Designing a minibinder for pseudoazurin

The target is pseudoazurin: MKKTLTALAASAALLMLANPAHAAEHVVKMLNNGKEGGMVFEPAYLKVDVGDTVIFEPTNSGHQVRSLAVPEGITPWKSELDKPFTLKVDKEGLYFYDCPPHLMMAMIGIIQAGKATNREAVEKAFKANRGRMMMNGKRADKLLEAIQ

The starting binder is: DVFKEFKNYLEKKKENGEDKISANDIADFLDKLAKKEKDPEKKKILIRLKDGFKMMGGYIDDDTYEDLLKKV

Co-folded model of the target and the binder:
């Protein structure tokens, strides 16, 4: 009876450990002014788990979100101006994005789900857009450095 | 060239010893440049930059000022 109860408890614990993690919801605000300055996604760097959802909220008007580099197999996206956008983070890797009207002000962000599997693609996309950033260049460079 | 005019504007603000540069003053100057610019791609850049400064408001810091001088 004790050995059987121990086996049942171990099986139950294993089943609970193997249960699919409940997906978390994260909010990224699109702001005219945030903690890191003007024209920001807040937070700009967001570490999540695969399966999580990220909701982009246009807290201030005049913003949208466009993917610049995503993991292989993910369809690029571009939200409508002033509309909330929901991203289901279905694949491990980096999701690099901007606000197109404010790319010149380094309004960019990165979502990391698990390992940085597509780091080279994100670094290439960042380099391709870095020359367009007329301000907040140091902030943009620090965002890239936040990749784990 | 309107970007040269913008650079000269920024340099003059610094030469006049202004401690802080108003984002709204920059936006007003960019709006003037955008209105006279005939190249649609340059005009679009000026308008987007102007709108951004209007949206942020306040004053720009020295890092932003130096960044702008390098780019224009």
């Amino acid at each position: 009876m004790k050995k059987t109860l121990t086996a049942l408890a171990a099986s139950a614990a294993l089943l609970m450990l193997a249960n699919p993690a409940h997906a978390a919801e994260h909010v990224v605000k699109m702001l005219n002014n945030g903690k890191e300055g003007g024209m920001v996604f807040e937070p700009a760097y967001l570490k999540v788990d695969v399966g999580d959802t990220v909701i982009f909220e246009p807290t201030n008007s005049g913003h949208q979100v466009r993917s610049l580099a995503v993991p292989e197999g993910i369809t690029p996206w571009k939200s409508e101006l002033d509309k909330p956008f929901t991203l289901k983070v279905d694949k491990e890797g980096l999701y690099f994005y901007d606000c197109p009207p404010h790319l010149m002000m380094a309004m960019i962000g990165i979502i990391q789900a698990g390992k940085a599997t597509n780091r080279e693609a994100v670094e290439k996309a960042f380099k391709a857009n870095r020359g367009r950033m007329m301000m907040n260049g140091k902030r943009a460079d620090k965002l890239l450095e936040a990749i784990q | 060239d309107v970007f040269k005019e913008f650079k000269n504007y920024l340099e003059k603000k610094k030469e006049n010893g202004e401690d802080k540069i108003s984002a709204n003053d920059i936006a007003d100057f960019l709006d003037k440049l955008a209105k006279k610019e005939k190249d649609p791609e340059k005009k679009k850049i000026l308008i987007r930059l102007k709108d951004g400064f209007k949206m942020m408001g306040g004053y720009i810091d020295d890092d932003t000022y130096e960044d702008l001088l390098k780019k224009v």

All structures and outcomes here are computed predictions, untested by experiment.

Trial 1. Problem: How would you describe the impact of M55V/D63R on binding? Solution: Strongly negative, the prediction suggests. In the starting design, binder M55 on helix 3 rests against target N32, M39, G62 and H102, while binder D63 on helix 4 forms a salt bridge with target K138. The variant has no reliable pose. Arginine may repel K138, and branched valine may suit the helix poorly, but their effects cannot be separated. The starting design remains the current lead.

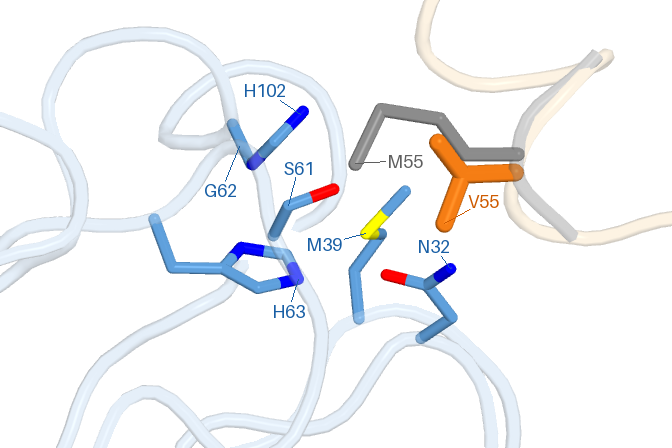
M55V is overlaid on the earlier pose near target N32, M39 and H102, with the old side chain gray, the new one orange and target residues blue. The close-ups each come from a single predicted structure, whose polar contacts are dashed; the discussion ignores those that don't recur across predictions.

Trial 2. Problem: Is I45D good or bad for binding? Solution: Good, by prediction. Binder I45 on helix 3 leans on target M104. Aspartate keeps that contact and adds a salt bridge to target R132, a charge pairing that probably explains the gain. Binder L49 and F53 also pick up target M104 and M105, respectively, although the bridge to target K138 is lost. I45D is carried forward.

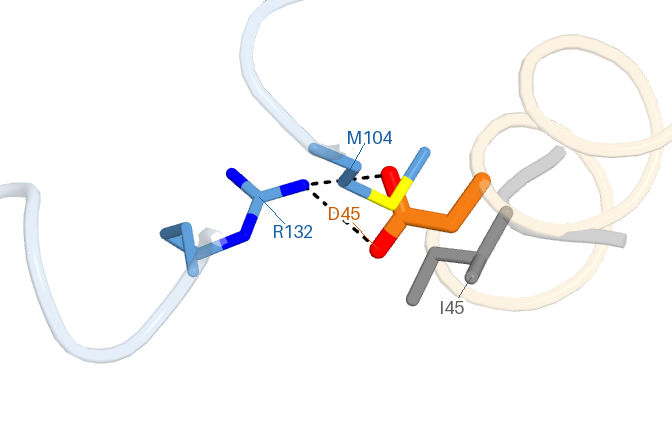
I45D is shown with target M104 and R132.

Trial 3. Problem: Does G52Y/T64F leave the target bound more firmly than the current lead does? Solution: No, far less firmly, as modelled. Binder G52 only grazes target M39, H102 and M105, whereas tyrosine presses against G38, M39, M105 and M135. Binder position 64 touches target M135 either way. Nearby, binder F53 loses target M105, and binder M55 loses target G62 and H102. The added bulk may keep these neighbours from settling, and neither edit is kept.

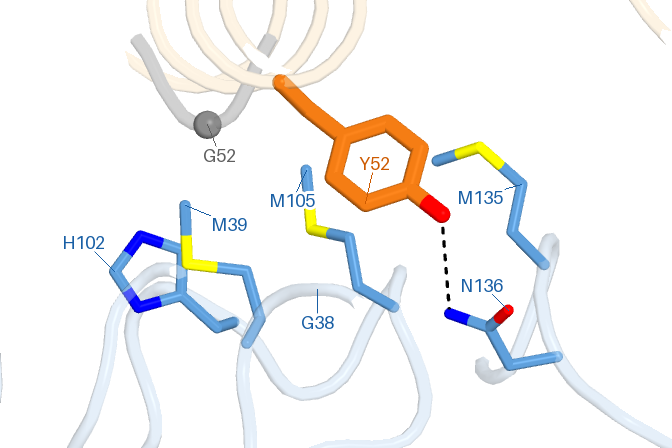
G52Y is shown among target G38, M39, H102, M105 and M135.

Trial 4. Problem: How should R48M/M55S/D63E rank against the current lead? Solution: Far below it in predicted binding. In the lead, binder R48 hydrogen-bonds to the backbone of target P100 and lies against P101, binder M55 contacts the patch around target M39, and binder D63 just brushes target K138. The variant cannot be placed with confidence. A methionine side chain cannot donate arginine's hydrogen bond, which is one possible cause among three simultaneous changes. The lead stands.

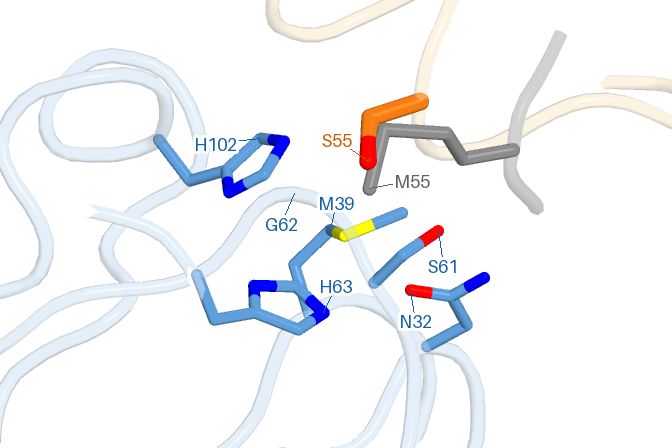
M55S is shown near target N32, M39, G62 and H102.

Trial 5. Problem: How would you characterise the binding outcome of F3V/D45N/G52N? Solution: Binding is predicted to be impaired. Shrinking binder F3 on helix 1 removes its contact with target M134. Neutral N45 touches that methionine but gives up target M104 and the R132 salt bridge. Binder N52 now rests on target M105, while binder R48 and M55 lose some packing. Lost charge and hydrophobic contact may outweigh fresh contacts from helix 4. The edits are dropped.

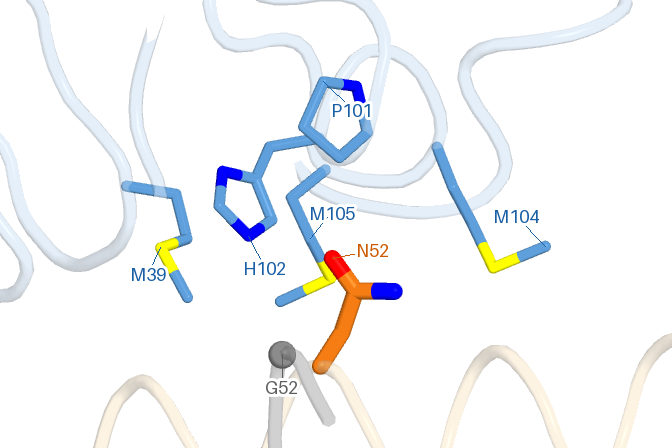
G52N is shown with target M39, H102 and M105.

Trial 6. Problem: Does D45I/R48E favour binding or disfavour it? Solution: It is predicted to disfavour it. Both new side chains lie against target M104, but isoleucine cannot pair with target R132, and glutamate cannot replace arginine's hydrogen bond to the target P100 backbone. The bridge from binder D63 to target K138 returns, apparently without making up the difference. The current lead is unchanged.

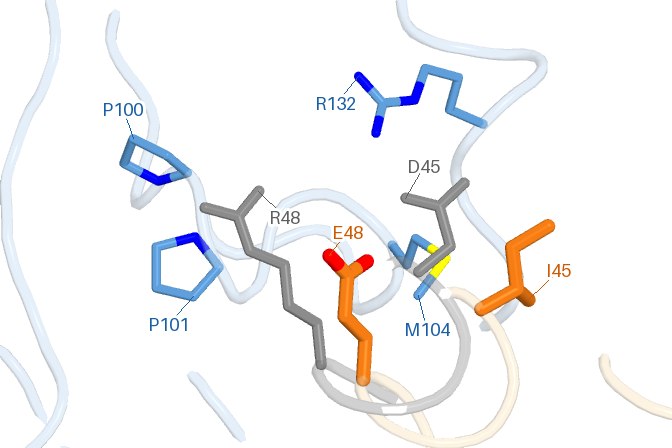
D45I/R48E is shown with target P100, P101, M104 and R132.

Trial 7. Problem: What impact would you expect M55A/D63E to have on binding? Solution: Positive, according to the prediction. Binder A55 gives up methionine's packing and only skims target N32, N33 and M39. Binder E63, like the aspartate before it, hardly reaches target K138. Binder K71 no longer sits close to target R130, which may ease repulsion, and alanine suits a helix, but the contacts do not clearly explain the gain. Both edits join the current lead.

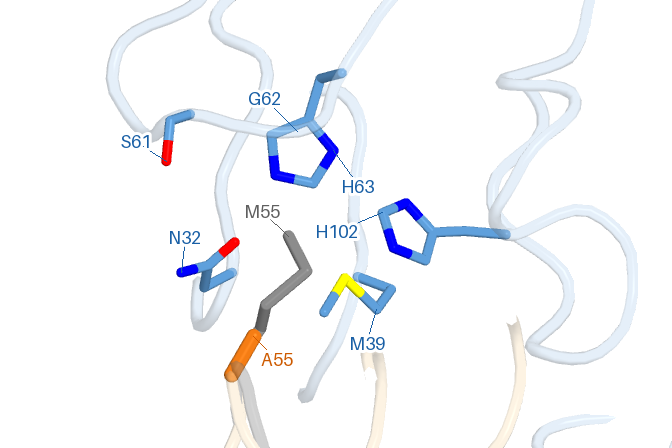
M55A is shown near target N32, M39, G62 and H102.

Trial 8. Problem: Is F53A/L68A good or bad for binding? Solution: Very bad, by prediction. Binder F53 on helix 3 nestles against target M105 and M135, and binder L68 on helix 4 meets target M134. With alanine at both sites, no dependable pose emerges. Large nonpolar side chains suit these flexible methionines, so trimming them probably hollows out the interface, though neither edit can be blamed alone. Both are discarded.

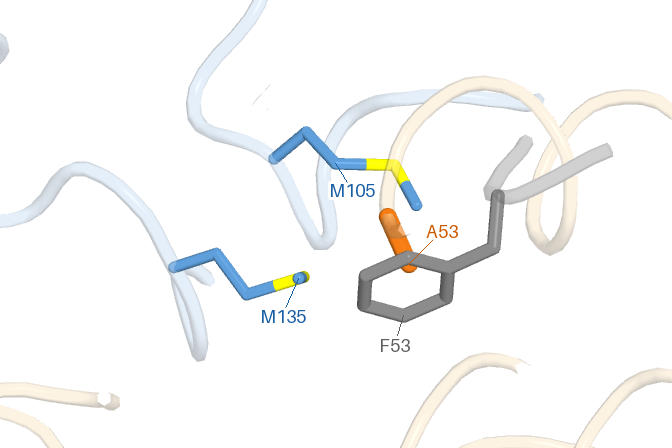
F53A is shown with target M105 and M135.

Trial 9. Problem: Does R48D/L49W hold the target more firmly than the current lead? Solution: No, the modelled hold is much weaker. Binder D48 loses arginine's contacts with target P100 and P101 and finds no lasting replacement. Binder L49 spans target M104 and M134, whereas tryptophan keeps only M104. Binder D45 and D67 also lose packing. Aspartate's short reach and tryptophan's bulk could both contribute. The lead stays.

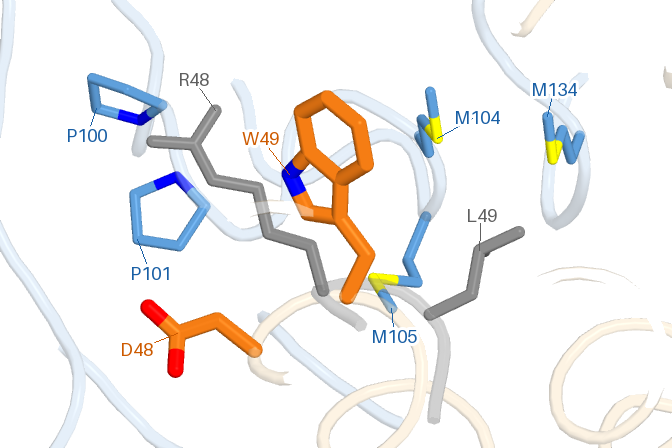
R48D/L49W is shown with target P100, P101, M104 and M134.

Trial 10. Problem: Where should D45F rank against the current lead? Solution: Far below it in computed binding. Phenylalanine still meets target M104, but the salt bridge to target R132 disappears and the binder shifts. Binder R48 loses its hydrogen bond, and binder F3 and F53 let go of target M134 and M105, respectively. This single edit suggests that a small acidic residue helps position the binder in a way an aromatic ring cannot. D45 is retained.

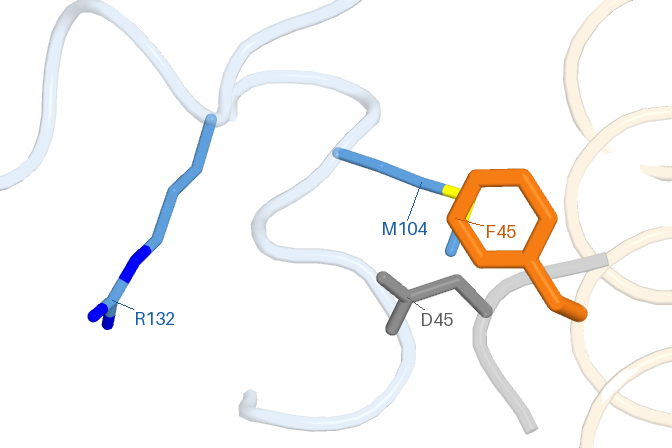
D45F is shown with target M104 and R132.

Trial 11. Problem: What is the binding outcome of D45H/R48Q/L49V? Solution: Impaired binding is predicted. The binder moves, and all three new side chains gather at target P101, with Q48 also reaching target G62, L81 and H102. The links to target R132 and P100 vanish, as does the backbone hydrogen bond from binder M56 to target N33. Binder T64 and D67 leave target M135. The new arrangement seems a poor substitute, and the current lead stands.

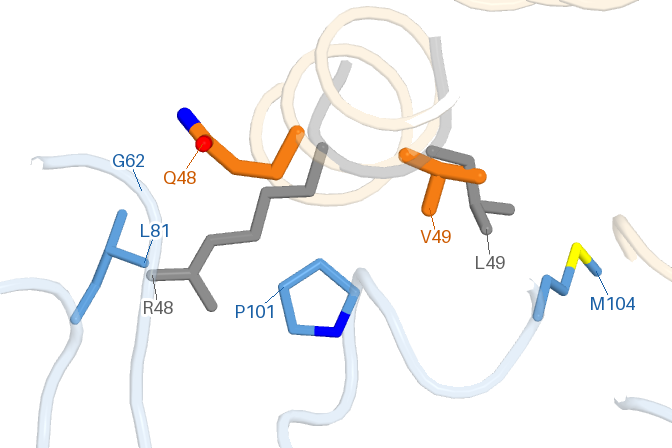
R48Q/L49V is shown near target G62, L81, P101 and M104, with the old binder overlaid on the new pose.

Trial 12. Problem: Does E66K/K71N/V72A favour binding or disfavour it? Solution: It is predicted to favour it. At the end of helix 4, binder N71 keeps lysine's packing against target M134 and adds a hydrogen bond to its backbone, a job well suited to an amide. Binder position 66 has no persistent target contact before or after, and the terminal residue trades a glancing touch on target G131 for one on M134. The hydrogen bond is a plausible explanation, but it is not tested alone. All three edits are carried forward.

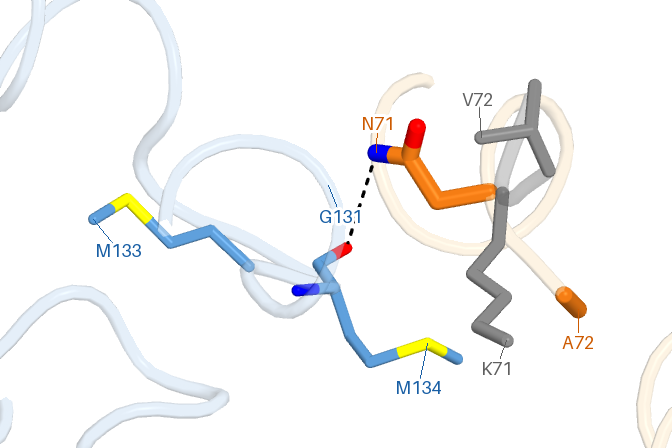
K71N/V72A is shown with target G131, M133 and M134.

Trial 13. Problem: How would you describe the impact of E15A/K44T? Solution: Negligible for predicted binding. Binder positions 15 on helix 1 and 44 on helix 3 make no sustained contact with the target in either design, so removing their charges presumably costs the interface little. The current lead is kept without them.

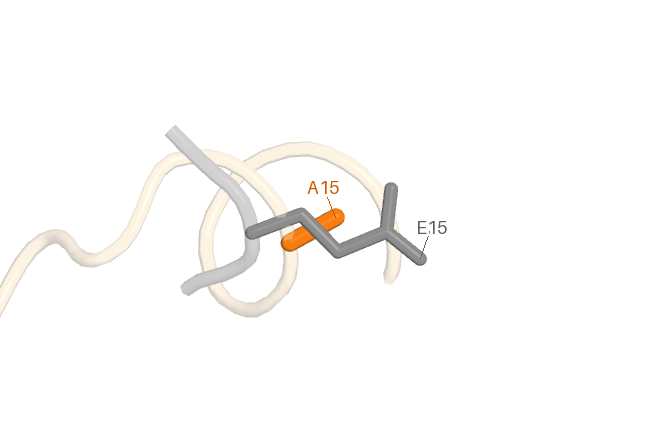
E15A is shown, with no target residue near enough to draw.

Trial 14. Problem: Is K12E/E41V good or bad for binding? Solution: Neither, as computed. One edit reverses a charge on binder helix 1 and the other removes one on helix 3. Neither the old nor the new side chains engage the target steadily, which fits the similar result. The edits are not adopted.

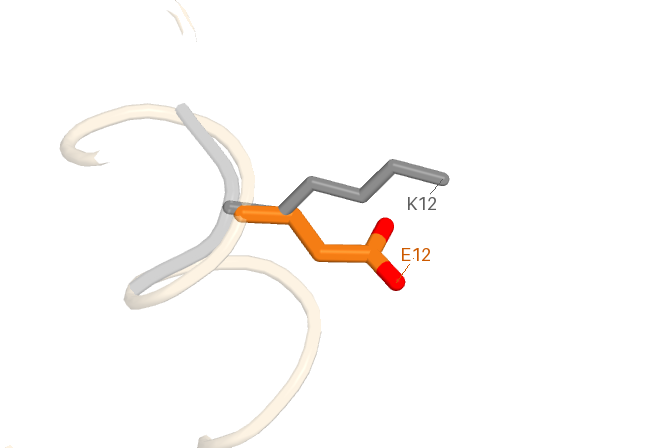
K12E is shown, with no target residue within drawing range.

Trial 15. Problem: Does E11L leave the target bound more firmly than the current lead does? Solution: No, far less firmly in the prediction. Binder position 11 on helix 1 has no stable target contact as either residue, yet the pose changes. Binder D45 loses target M104 and R132, and binder M56 loses its bond to target N33, while binder A23, F53 and D61 find new contacts. Leucine might alter how the binder's helices pack, but local contacts do not explain the shift. E11 stays.

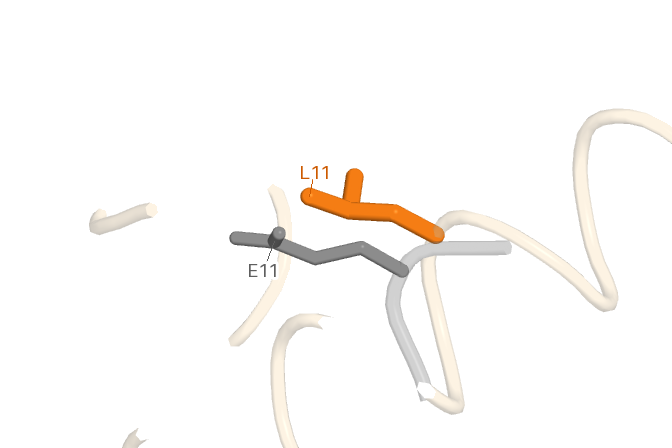
E11L is shown with the old binder overlaid on the new pose and no target residue close enough to draw.

Trial 16. Problem: How should R48D/L49M/A72I rank against the current lead? Solution: Far below it in predicted binding. In a shifted pose, binder D48 lacks the bond to target P100 and scarcely reaches P101. Binder M49 keeps target M104 but loses M134, which binder position 72 only brushes before and after. As in trial 9, losing arginine is a suspect, though position 49 again changes with it. None of the edits is kept.

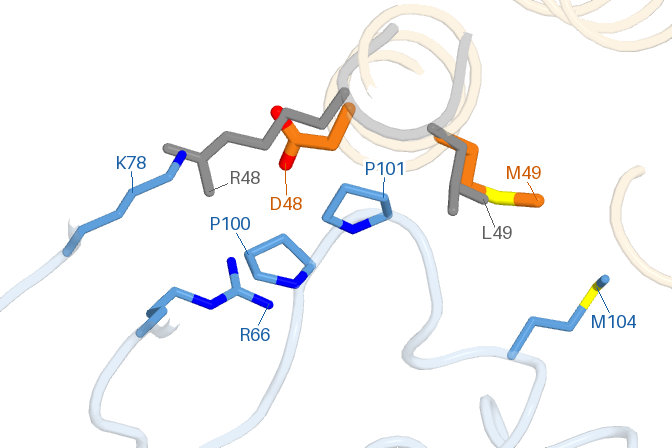
R48D/L49M is shown near target P100, P101 and M104, with the old binder overlaid on the new pose.

Trial 17. Problem: How would you characterise the outcome of E11L/A23K? Solution: Greatly impaired binding is predicted. Neither binder position 11 nor position 23 on helix 2 holds a target contact before or after. The binder nevertheless moves, bringing its F3 onto target M104 and R132 in place of D45 and breaking the bond to target N33. The same losses occur in trial 15, so E11L is probably enough to cause them. The current lead stands.

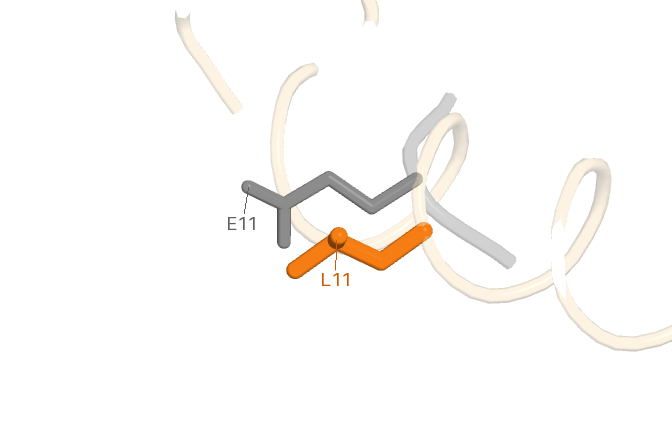
E11L is shown with the old binder superimposed on the new pose and no target residue in drawing range.

The best design comes from trial 12 and carries I45D/M55A/D63E/E66K/K71N/V72A. It is predicted to bind far better than the start, with a confidently modelled interface.

Its sequence is: DVFKEFKNYLEKKKENGEDKISANDIADFLDKLAKKEKDPEKKKDLIRLKDGFKAMGGYIDDETYKDLLKNA

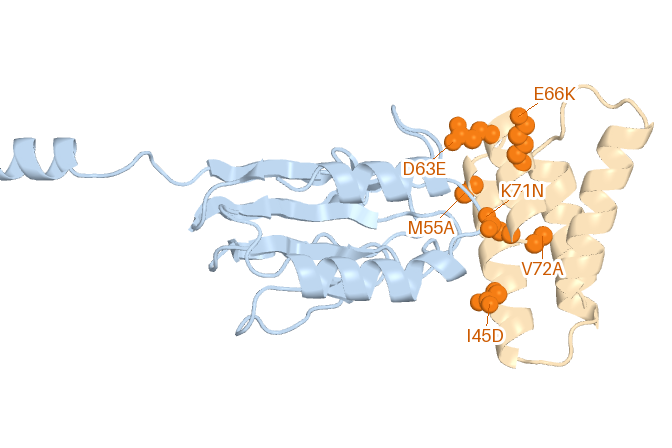
The final complex shows the target in pale blue and the binder in pale orange, with side chains that differ from the start as orange spheres.

What, then, does pseudoazurin want from a binder? The predictions favour a nonpolar face covering target M39, M104, M105, M134 and M135. Binder F3, L49, F53, M56 and L68 supply most of it, with T64 alongside.

They also favour well-placed polar groups around that face: aspartate at binder position 45 for target R132, and arginine at 48 for the target P100 backbone. Binder D67 bonds to the backbone of target N136 and G137, binder N71 to that of target M134, and the backbone of binder M56 to target N33. Alanine suffices at binder position 55, at least together with E63.

The predictions argue against giving up binder D45, and against leucine at position 11 even though it makes no steady target contact. With less certainty, because the edits come in groups, they also disfavour replacing binder R48 or L49, enlarging G52, and trimming F53 and L68 together.